Our target was CsgC, a curli assembly protein from Alcaligenaceae. The site was a stretch of β-strands and an adjoining loop, where basic and acidic side chains lay among a few hydrophobic ones.

The target sequence: MITADSDIQAWLEAASRAQPSLIVPYVRSGHQATLRYRVEASKEGRSGKSVLKQGGSVTIYPGQAVNLGTMSLTREAGDVCSVVLSLYEKEKIVGNYRFDCPQISRGD

The starting binder, an antibody Fv: VH: DVQLVESGGGLVQPGGSLRLSCTVSGISVSNNLMTWVRQAPGKGLEYIGYIDKYGETDYADSVKGRFTISKDTSKNTVYLQMNSLRAEDTAVYYCARLGEALLGLDLWGQGTLVTVSS VL: DIQMTQSPSTLSASVGDRVTITCQSSQNAGDDYGISWYQQKPGKAPKLLIYWADELKSGVPSRFSGSGSGTEFTLTISSLQPDDFATYYCAGAGYDDRVTFGQGTKLEIK

Predicted complex (target, then binder):
């Protein structure tokens, strides 16, 4: 299920050859908000399943893209890898976003 | 209306095994982090472990290797398999939901008593 | 794991008193740990009162409040009511989904 405030945007930083395991979520809001967040990154493949969990709080000013911290999750070919970002105001969920993990472009 | 109902408690001898069930309604165990917490008679609360929405588990050191948490999403039920039981495992066992974003244990069952005695 | 040390073990008070229960964490909670408070009456499951150290759970009377940061946290009942005689627990929860409870404080009628 995706639950989102209409003026909140979220994304992951593009993959980097220097640090290919990094997962760095970003958010932007059209209004000032103070939110708690939870980031869950998971992979599953031949080696089994791994799940990373972290979170924190952030104040977002209108138009400002905010980094929500960094996770490192090493992946192998064929792994299924996803990231779920959840945003909260007190007890209320105000955003729930699902991403594929960033991938390095082939042929570079 | 969320309800968590524990069952399967009873009297068991040391070294024995017992499986507890937590039947859940109003929320889905597949979308929630479910926990077990125990309380020995007259004592405080002790966190046992969890099963999350991905099926990952973790356990307190006091029970690691002896207890296993699992779930059956088709029955909306969480299980605690307890093996190699000891007298110090005597407690009321609670099933609880851990709220996301560190909201704490916001939903609890009423508990089921396990007595480990010869 | 974060450890929670709770004091006092037992507290005697009268209806109308202001009472304070203290919980100390073994490390700075910061944004990495959520501090919560629970009330438990005999024969009943615990009930969540406070989350994130100072946020009142919906439906909990406003005479309950939480405060603190870093390693020191308090639960305050501003004017004790007969229904408030119970055992209180603090807990620290991390994003690794591990929870550690304090030892509990039994609040008794004087």
């Amino acid at each position: 299920m995706i639950t989102a405030d209409s003026d909140i945007q979220a994304w992951l930083e593009a993959a980097s050859r220097a640090q290919p395991s990094l997962i760095v979520p970003y958010v932007r809001s059209g209004h000032q908000a103070t939110l708690r967040y939870r980031v869950e990154a998971s992979k599953e493949g031949r080696s089994g399943k791994s799940v990373l969990k972290q979170g924190g709080s952030v104040t977002i000013y209108p138009g400002q893209a905010v980094n929500l911290g960094t996770m490192s999750l090493t992946r192998e070919a064929g792994d299924v890898c996803s990231v779920v970002l959840s945003l909260y105001e007190k007890e209320k969920i105000v955003g729930n976003y699902r991403f594929d993990c960033p991938q390095i472009s082939r042929g570079d | 209306d969320v309800q968590l109902v524990e069952s399967g408690g009873g009297l068991v001898q040391p070294g024995g095994s017992l499986r507890l069930s937590c039947t859940v309604s109003g929320i889905s165990v597949s979308n929630n982090l479910m926990t077990w917490v125990r309380q020995a008679p007259g004592k405080g609360l002790e966190y046992i472990g969890y099963i999350d929405k991905y099926g990952e588990t973790d356990y307190a050191d006091s029970v690691k290797g002896r207890f296993t948490i699992s779930k059956d999403t088709s029955k909306n039920t969480v299980y605690l398999q307890m093996n190699s039981l000891r007298a110090e495992d005597t407690a009321v066992y609670y099933c609880a939901r851990l709220g996301e974003a560190l909201l704490g244990l916001d939903l609890w069952g009423q508990g089921t008593l396990v007595t480990v005695s010869s | 794991d974060i450890q929670m040390t709770q004091s006092p073990s037992t507290l005697s008070a009268s209806v109308g008193d202001r009472v304070t229960i203290t919980c100390q964490s073994s490390q700075n909670a910061g944004d990495d740990y959520g501090i919560s408070w629970y009330q438990q009456k005999p024969g009943k499951a615990p009930k969540l009162l406070i989350y994130w150290a100072d946020e009142l759970k919906s439906g909990v009377p406003s005479r309950f409040s939480g405060s603190g940061s870093g390693t020191e946290f308090t639960l305050t009942i501003s004017s004790l009511q007969p229904d408030d005689f119970a055992t209180y627990y603090c807990a620290g929860a991390g994003y690794d989904d591990r929870v550690t409870f304090g030892q509990g404080t039994k609040l008794e009628i004087k």

Every structure and binding effect here was computed, and none was measured. Numbering runs sequentially along each chain. Binder residues carry the label VH or VL, and unlabelled residues belong to the target. Each variant was built on, and compared with, the best design so far, which we will call the reference.

## VL Leu56→Ile

With VL Leu56→Ile, the binder was predicted to hold the target about as strongly as before. Leucine at this CDR-L2 position only grazed Glu91, and so did isoleucine. Exchanging similar hydrophobic side chains at the fringe apparently mattered little, and the starting design remained the reference.

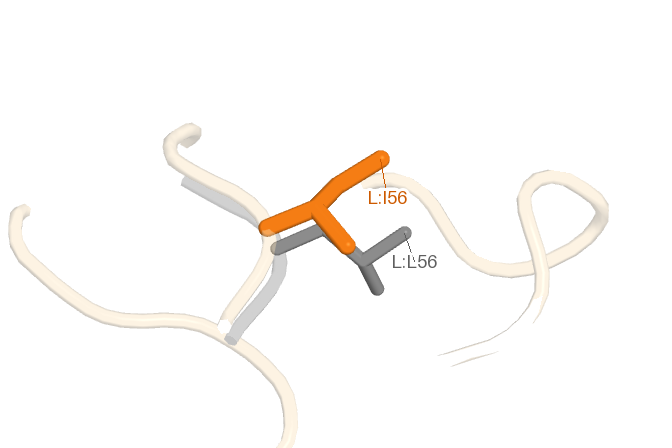
VL Leu56→Ile, old side chain in gray and new in orange, with no target residue (blue in these close-ups) near enough to be drawn. Each close-up shows one of several predicted models, with close polar atoms joined by dashes; the discussion ignores those that don't recur across predictions.

## VL Trp52→Glu

The predicted outcome for VL Trp52→Glu, set against the reference, was a loss. This CDR-L2 tryptophan had rested against Arg36 and Lys90. Glutamate might seem a natural partner for two basic residues, but the variant could not be placed reliably on the target. A broad ring probably suited their long side chains better, and tryptophan stayed.

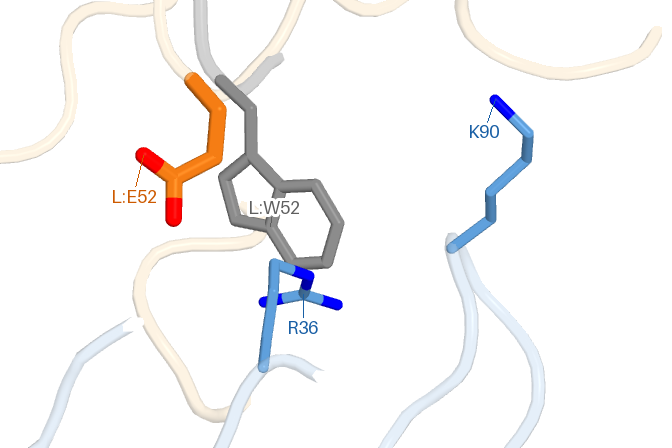
VL Trp52→Glu, with the target's Arg36 and Lys90.

## VH Tyr54→Pro

Next we looked at VH Tyr54→Pro, and the prediction was reduced binding. In CDR-H2, the tyrosine had hydrogen-bonded to Glu40, packed against Glu40 and Val51, and made a backbone hydrogen bond to Lys49. Proline lacks the aromatic ring, the hydroxyl and the backbone NH, so it may have undone several interactions at once. The variant's pose was uncertain, and we kept tyrosine.

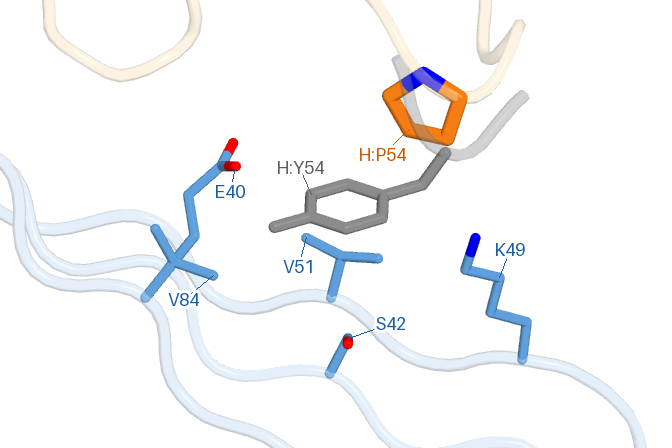
VH Tyr54→Pro, with the target's Glu40, Ser42, Lys49, Val51 and Val84.

## VL Tyr95→Phe

When VL Tyr95→Phe was examined, predicted binding was essentially unaffected. The CDR-L3 tyrosine had lain against Arg38, Gln54, Gly55 and Gly56, with a hydrogen bond to the Gly56 backbone. Phenylalanine lost that bond and the Arg38 contact but kept the rest. Glycines leave a strand's backbone exposed, so a flat ring was probably what counted. The reference stood.

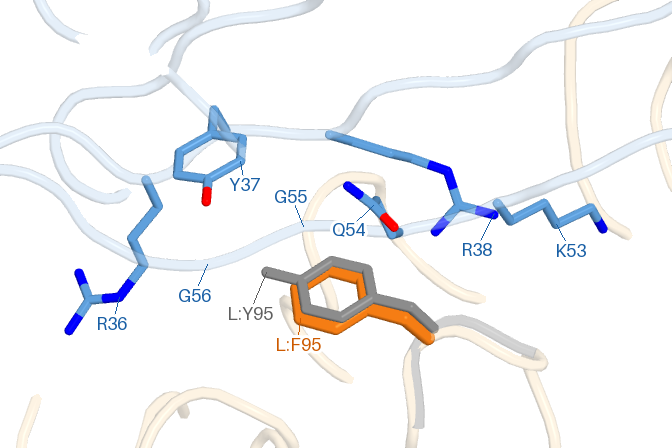
VL Tyr95→Phe, with the target's Arg36 through Arg38 and Lys53 through Gly56.

## VH Tyr50→Ile

Given VH Tyr50→Ile, the binder was expected to bind about equally well. This CDR-H2 tyrosine had only brushed Lys53, and isoleucine made no lasting contact. Elsewhere, VH Leu103 came off Glu91, and VH Glu100 drew near the like-charged Glu40. The ring seemed dispensable, but the mutation was not carried forward.

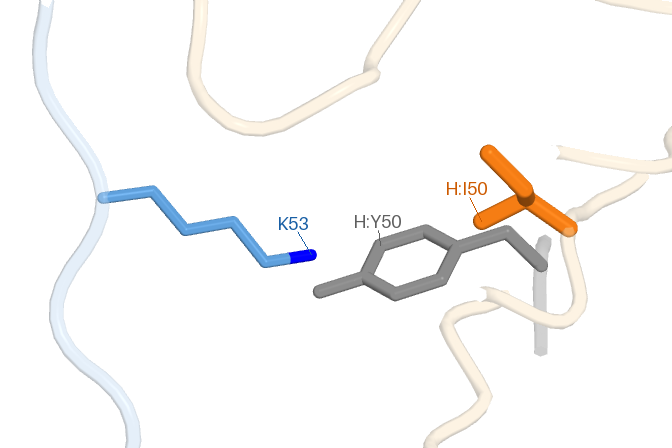
VH Tyr50→Ile, with the target's Lys53.

## VL Lys57→Asn

For VL Lys57→Asn, the computed comparison with the reference was a wash. The CDR-L2 lysine had packed against Glu91 and formed a salt bridge with it. The shorter, neutral asparagine did neither, and VL Tyr51 also lost its packing there. Perhaps this salt bridge barely repaid the cost of shedding water from both charges. Lysine stayed.

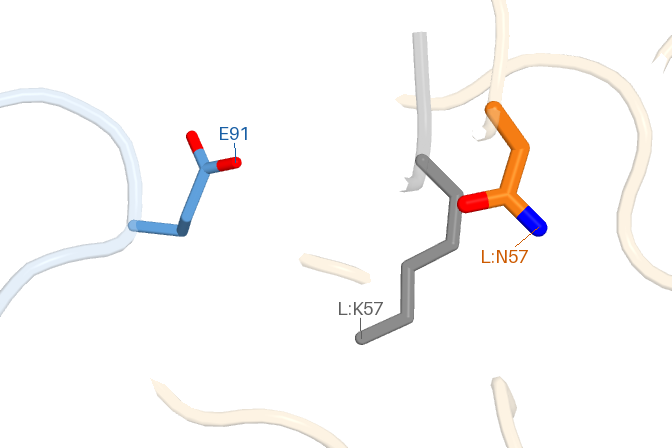
VL Lys57→Asn, with the target's Glu91.

## VH Glu100→Pro

We turned to VH Glu100→Pro, where the prediction was enhanced binding. Glutamate in CDR-H3 had both packed against Tyr88 and hydrogen-bonded to it, and proline kept only the packing. Its nonpolar ring may have suited the aromatic surface, stiffened the loop, or helped by removing an acid that could stray toward Glu40. This variant became the reference.

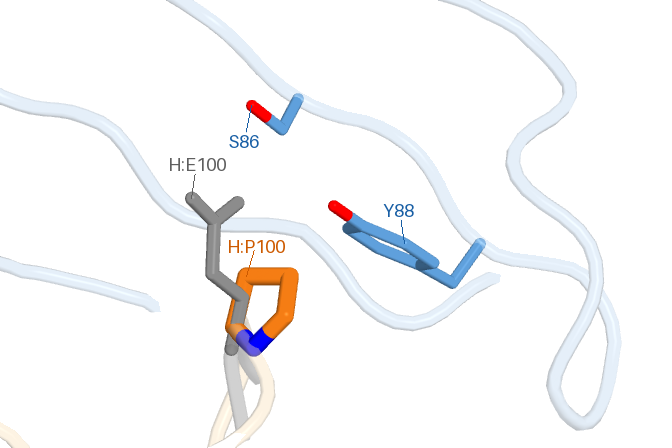
VH Glu100→Pro, with the target's Ser86 and Tyr88.

## VL Tyr33→Glu

VL Tyr33→Glu was examined, and modelled binding was diminished by it. The CDR-L1 tyrosine had no persistent target contact, and glutamate only skimmed Arg36. Meanwhile VL Asp31 lost its hydrogen bond to Ser57. The tyrosine may have supported its loop, or another acid may have unsettled an already acidic stretch. We discarded the mutation.

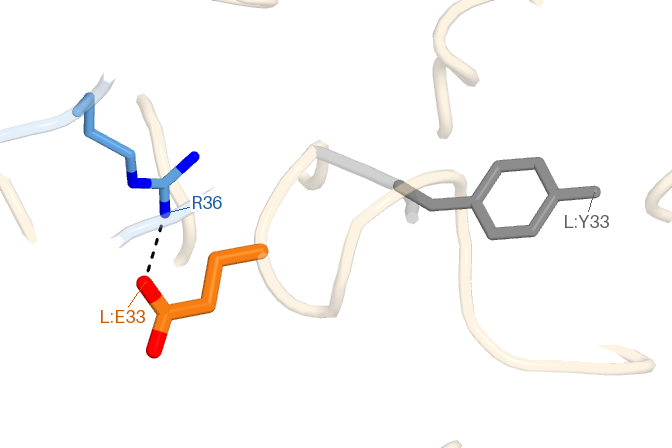
VL Tyr33→Glu, with the target's Arg36 and the old binder laid onto the new pose.

## VH Glu56→Gln

Carrying VH Glu56→Gln, the binder was predicted to bind more strongly. The CDR-H2 glutamate had made only glancing contact with Lys49 and Val51, whereas glutamine settled against Val51. An amide is cheaper to take out of water than a carboxylate, which may have helped where the charge had no salt bridge. Glutamine joined VH Pro100 in the reference.

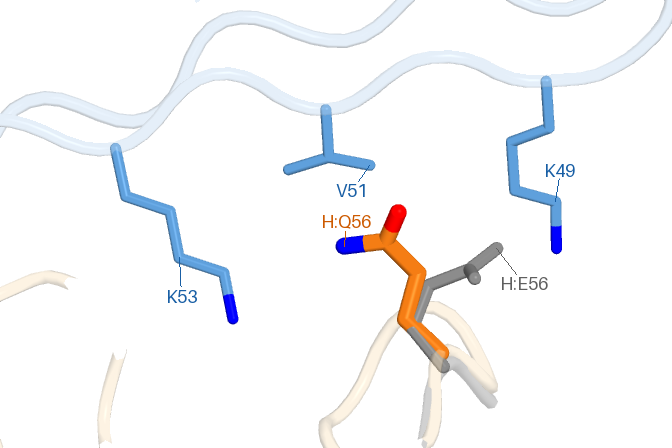
VH Glu56→Gln, with the target's Lys49, Val51 and Lys53.

## VL Asp97→Pro

Relative to the reference, the predicted outcome for VL Asp97→Pro was a large loss. This CDR-L3 aspartate had formed salt bridges with both Arg38 and Lys53. Proline could offer neither and may also have distorted the loop, although no dependable pose emerged to show this. Aspartate was retained.

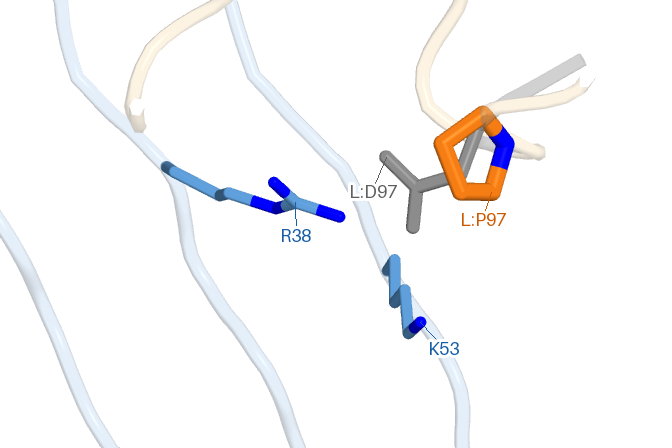
VL Asp97→Pro, with the target's Arg38 and Lys53.

## VH Thr57→Ile

Then came VH Thr57→Ile, and the computed call was enhanced binding. Neither residue at this CDR-H2 position touched the target consistently, so the contacts did not explain the gain. Isoleucine keeps threonine's branched shape while being more hydrophobic, and may have steadied the loop from within. It entered the reference.

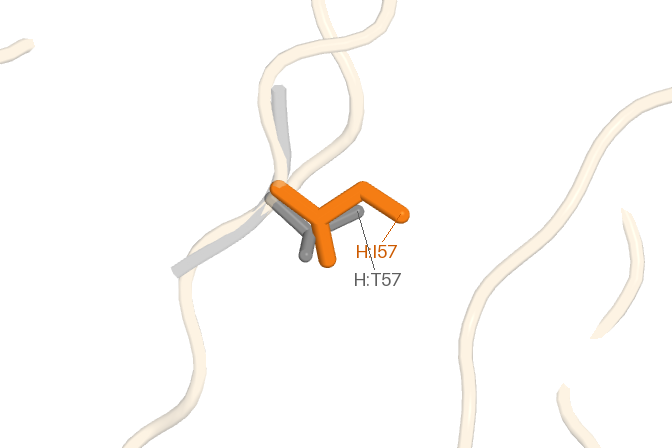
VH Thr57→Ile, with no target residue near enough to be drawn.

## VH Gln56→Glu

When the reversal VH Gln56→Glu was examined, predicted binding was greatly diminished. In the current reference, this CDR-H2 glutamine only grazed Val51 and Lys53. Glutamate packed against Val51 and VL Trp52 gained contact with Lys90, while VH Tyr54 left Ser42 and VL Tyr95 left Arg38.

Packing on Val51 had now accompanied both a gain and a loss, so charge was the likelier explanation. Both comparisons favored the neutral amide, and we kept it.

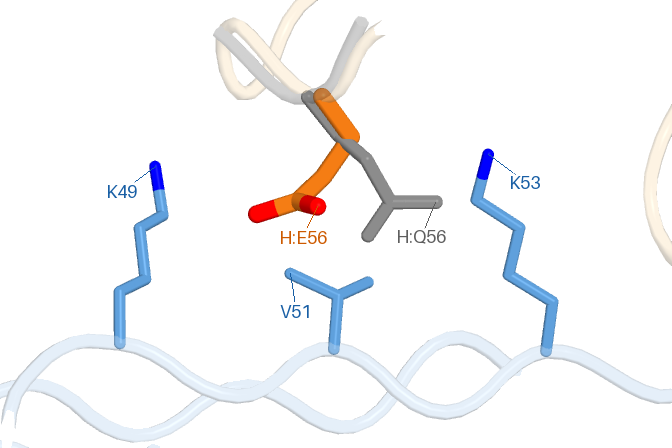
VH Gln56→Glu, with the target's Lys49, Val51 and Lys53.

## VL Asp97→Glu

With VL Asp97→Glu, the binder was expected to bind far less strongly. Yet glutamate preserved both CDR-L3 salt bridges, to Arg38 and Lys53, and packed against both residues. VH Tyr54, VH Gln56 and VH Leu103 also gained packing, on Lys49, Val51 and Glu91 respectively.

The extra methylene, however, brought the carboxylate close to Glu40, and that repulsion plausibly outweighed the added contacts. Together with the proline variant, this suggested that both charge and reach mattered. Aspartate stayed.

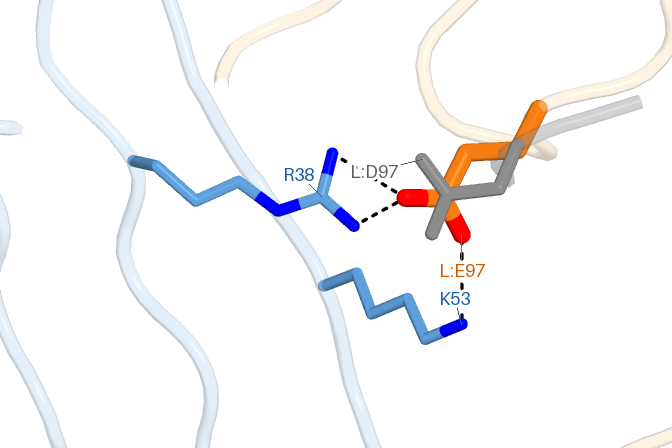
VL Asp97→Glu, with the target's Arg38 and Lys53.

## VH Leu33→Ile

The modelled outcome for VH Leu33→Ile was no real change from the reference. In CDR-H1, leucine had brushed Lys53, and isoleucine brushed Arg38 instead, while VH Gln56 gained packing on Val51. Either hydrophobic shape seemed acceptable at so marginal a contact, and leucine remained.

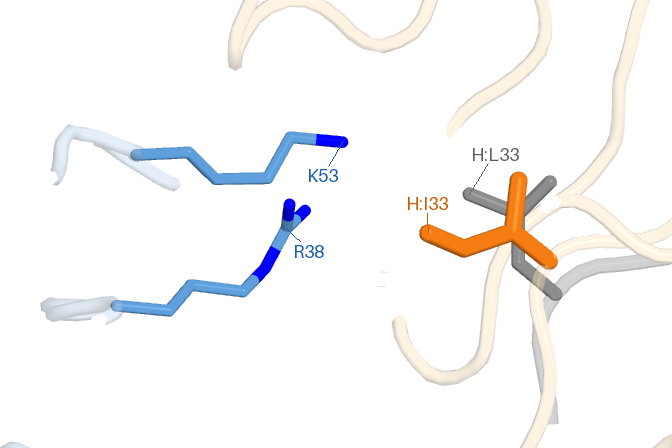
VH Leu33→Ile, with the target's Arg38 and Lys53.

## VL Trp52→Gln

We looked at VL Trp52→Gln, and the prediction was sharply reduced binding. The CDR-L2 tryptophan had packed against Arg36. Glutamine still did so and added a hydrogen bond to it, though VL Tyr95 lost contact with Arg38. Both polar replacements had now fared worse, suggesting that the large aromatic face, well suited to lying against arginine, was worth more than a polar partner. Tryptophan was kept.

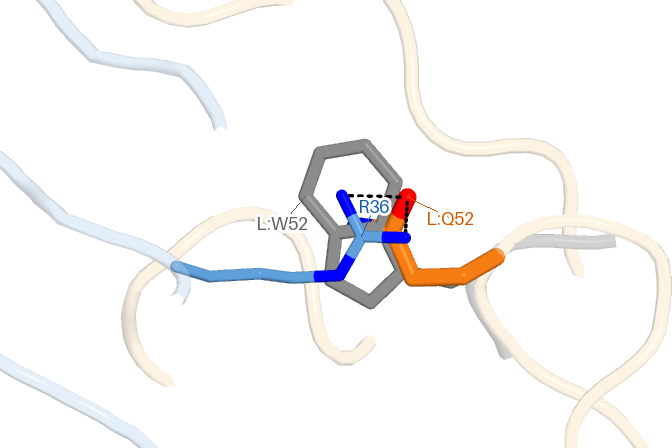
VL Trp52→Gln, with the target's Arg36.

## VH Gly99→Ser

VH Gly99→Ser was examined, and computed binding was enhanced by it. Neither residue made steady target contact from this CDR-H3 position. Its neighbor VH Pro100, however, gained packing on Arg38, while VL Tyr51 lost a hydrogen bond to the Glu91 backbone. Serine allows fewer backbone conformations than glycine and may have held the proline in a better position. This variant became the reference.

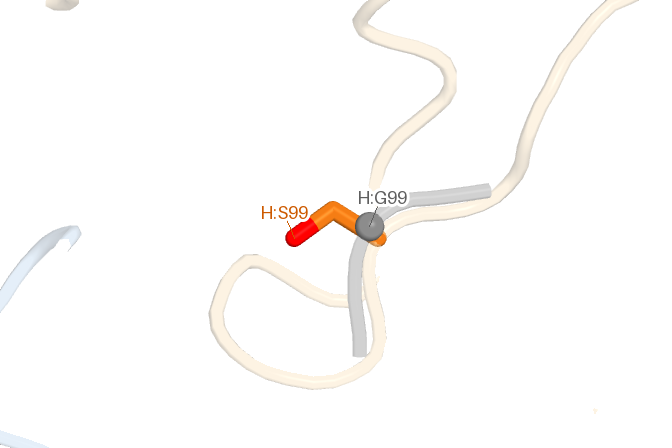
VH Gly99→Ser, with no target residue near enough to be drawn.

## The resulting design

The best design overall carried VH Glu56→Gln + VH Thr57→Ile + VH Gly99→Ser + VH Glu100→Pro, with VL unchanged. It was predicted to bind far better than the starting design, through a confidently modelled interface.

Its sequence: VH: DVQLVESGGGLVQPGGSLRLSCTVSGISVSNNLMTWVRQAPGKGLEYIGYIDKYGQIDYADSVKGRFTISKDTSKNTVYLQMNSLRAEDTAVYYCARLSPALLGLDLWGQGTLVTVSS VL: DIQMTQSPSTLSASVGDRVTITCQSSQNAGDDYGISWYQQKPGKAPKLLIYWADELKSGVPSRFSGSGSGTEFTLTISSLQPDDFATYYCAGAGYDDRVTFGQGTKLEIK

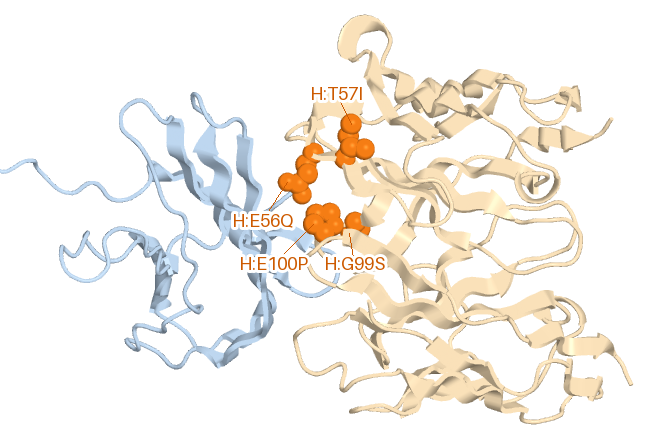
The whole final complex, with the target in pale blue, the binder in pale orange and the side chains that differ from the start as orange spheres.

So what did this target want? At its charged center, the predictions favored a short acid, VL Asp97, bridging Arg38 and Lys53 while staying clear of Glu40. VH Asp52 also paired with Lys53, and VH Lys53 with Glu40, though neither was varied. Around that center they favored rings: VL Trp52 against Arg36, VH Tyr54 across Glu40, Ser42 and Val51, and tyrosine or phenylalanine at VL position 95 over Gln54 through Gly56.

Tyr88 was met by the small nonpolar VH Pro100 and VH Ala101. The loop bearing Lys90 and Glu91 was held by VL Tyr51, VL Glu55, VL Lys57, VL Ser58 and VH Leu102, although the VL Lys57 salt bridge appeared expendable. Just behind the interface, the predictions preferred VH Ile57 and VH Ser99, possibly for shaping their loops, and beside Val51 they preferred the neutral VH Gln56.

They argued against proline at VH position 54 or VL position 97, against polar substitutes for VL Trp52, and against adding acids merely because basic residues were nearby. Glutamate was disfavored at VH positions 56 and 100 and at VL positions 33, 52 and 97, so the predictions favored negative charge only where it was precisely placed.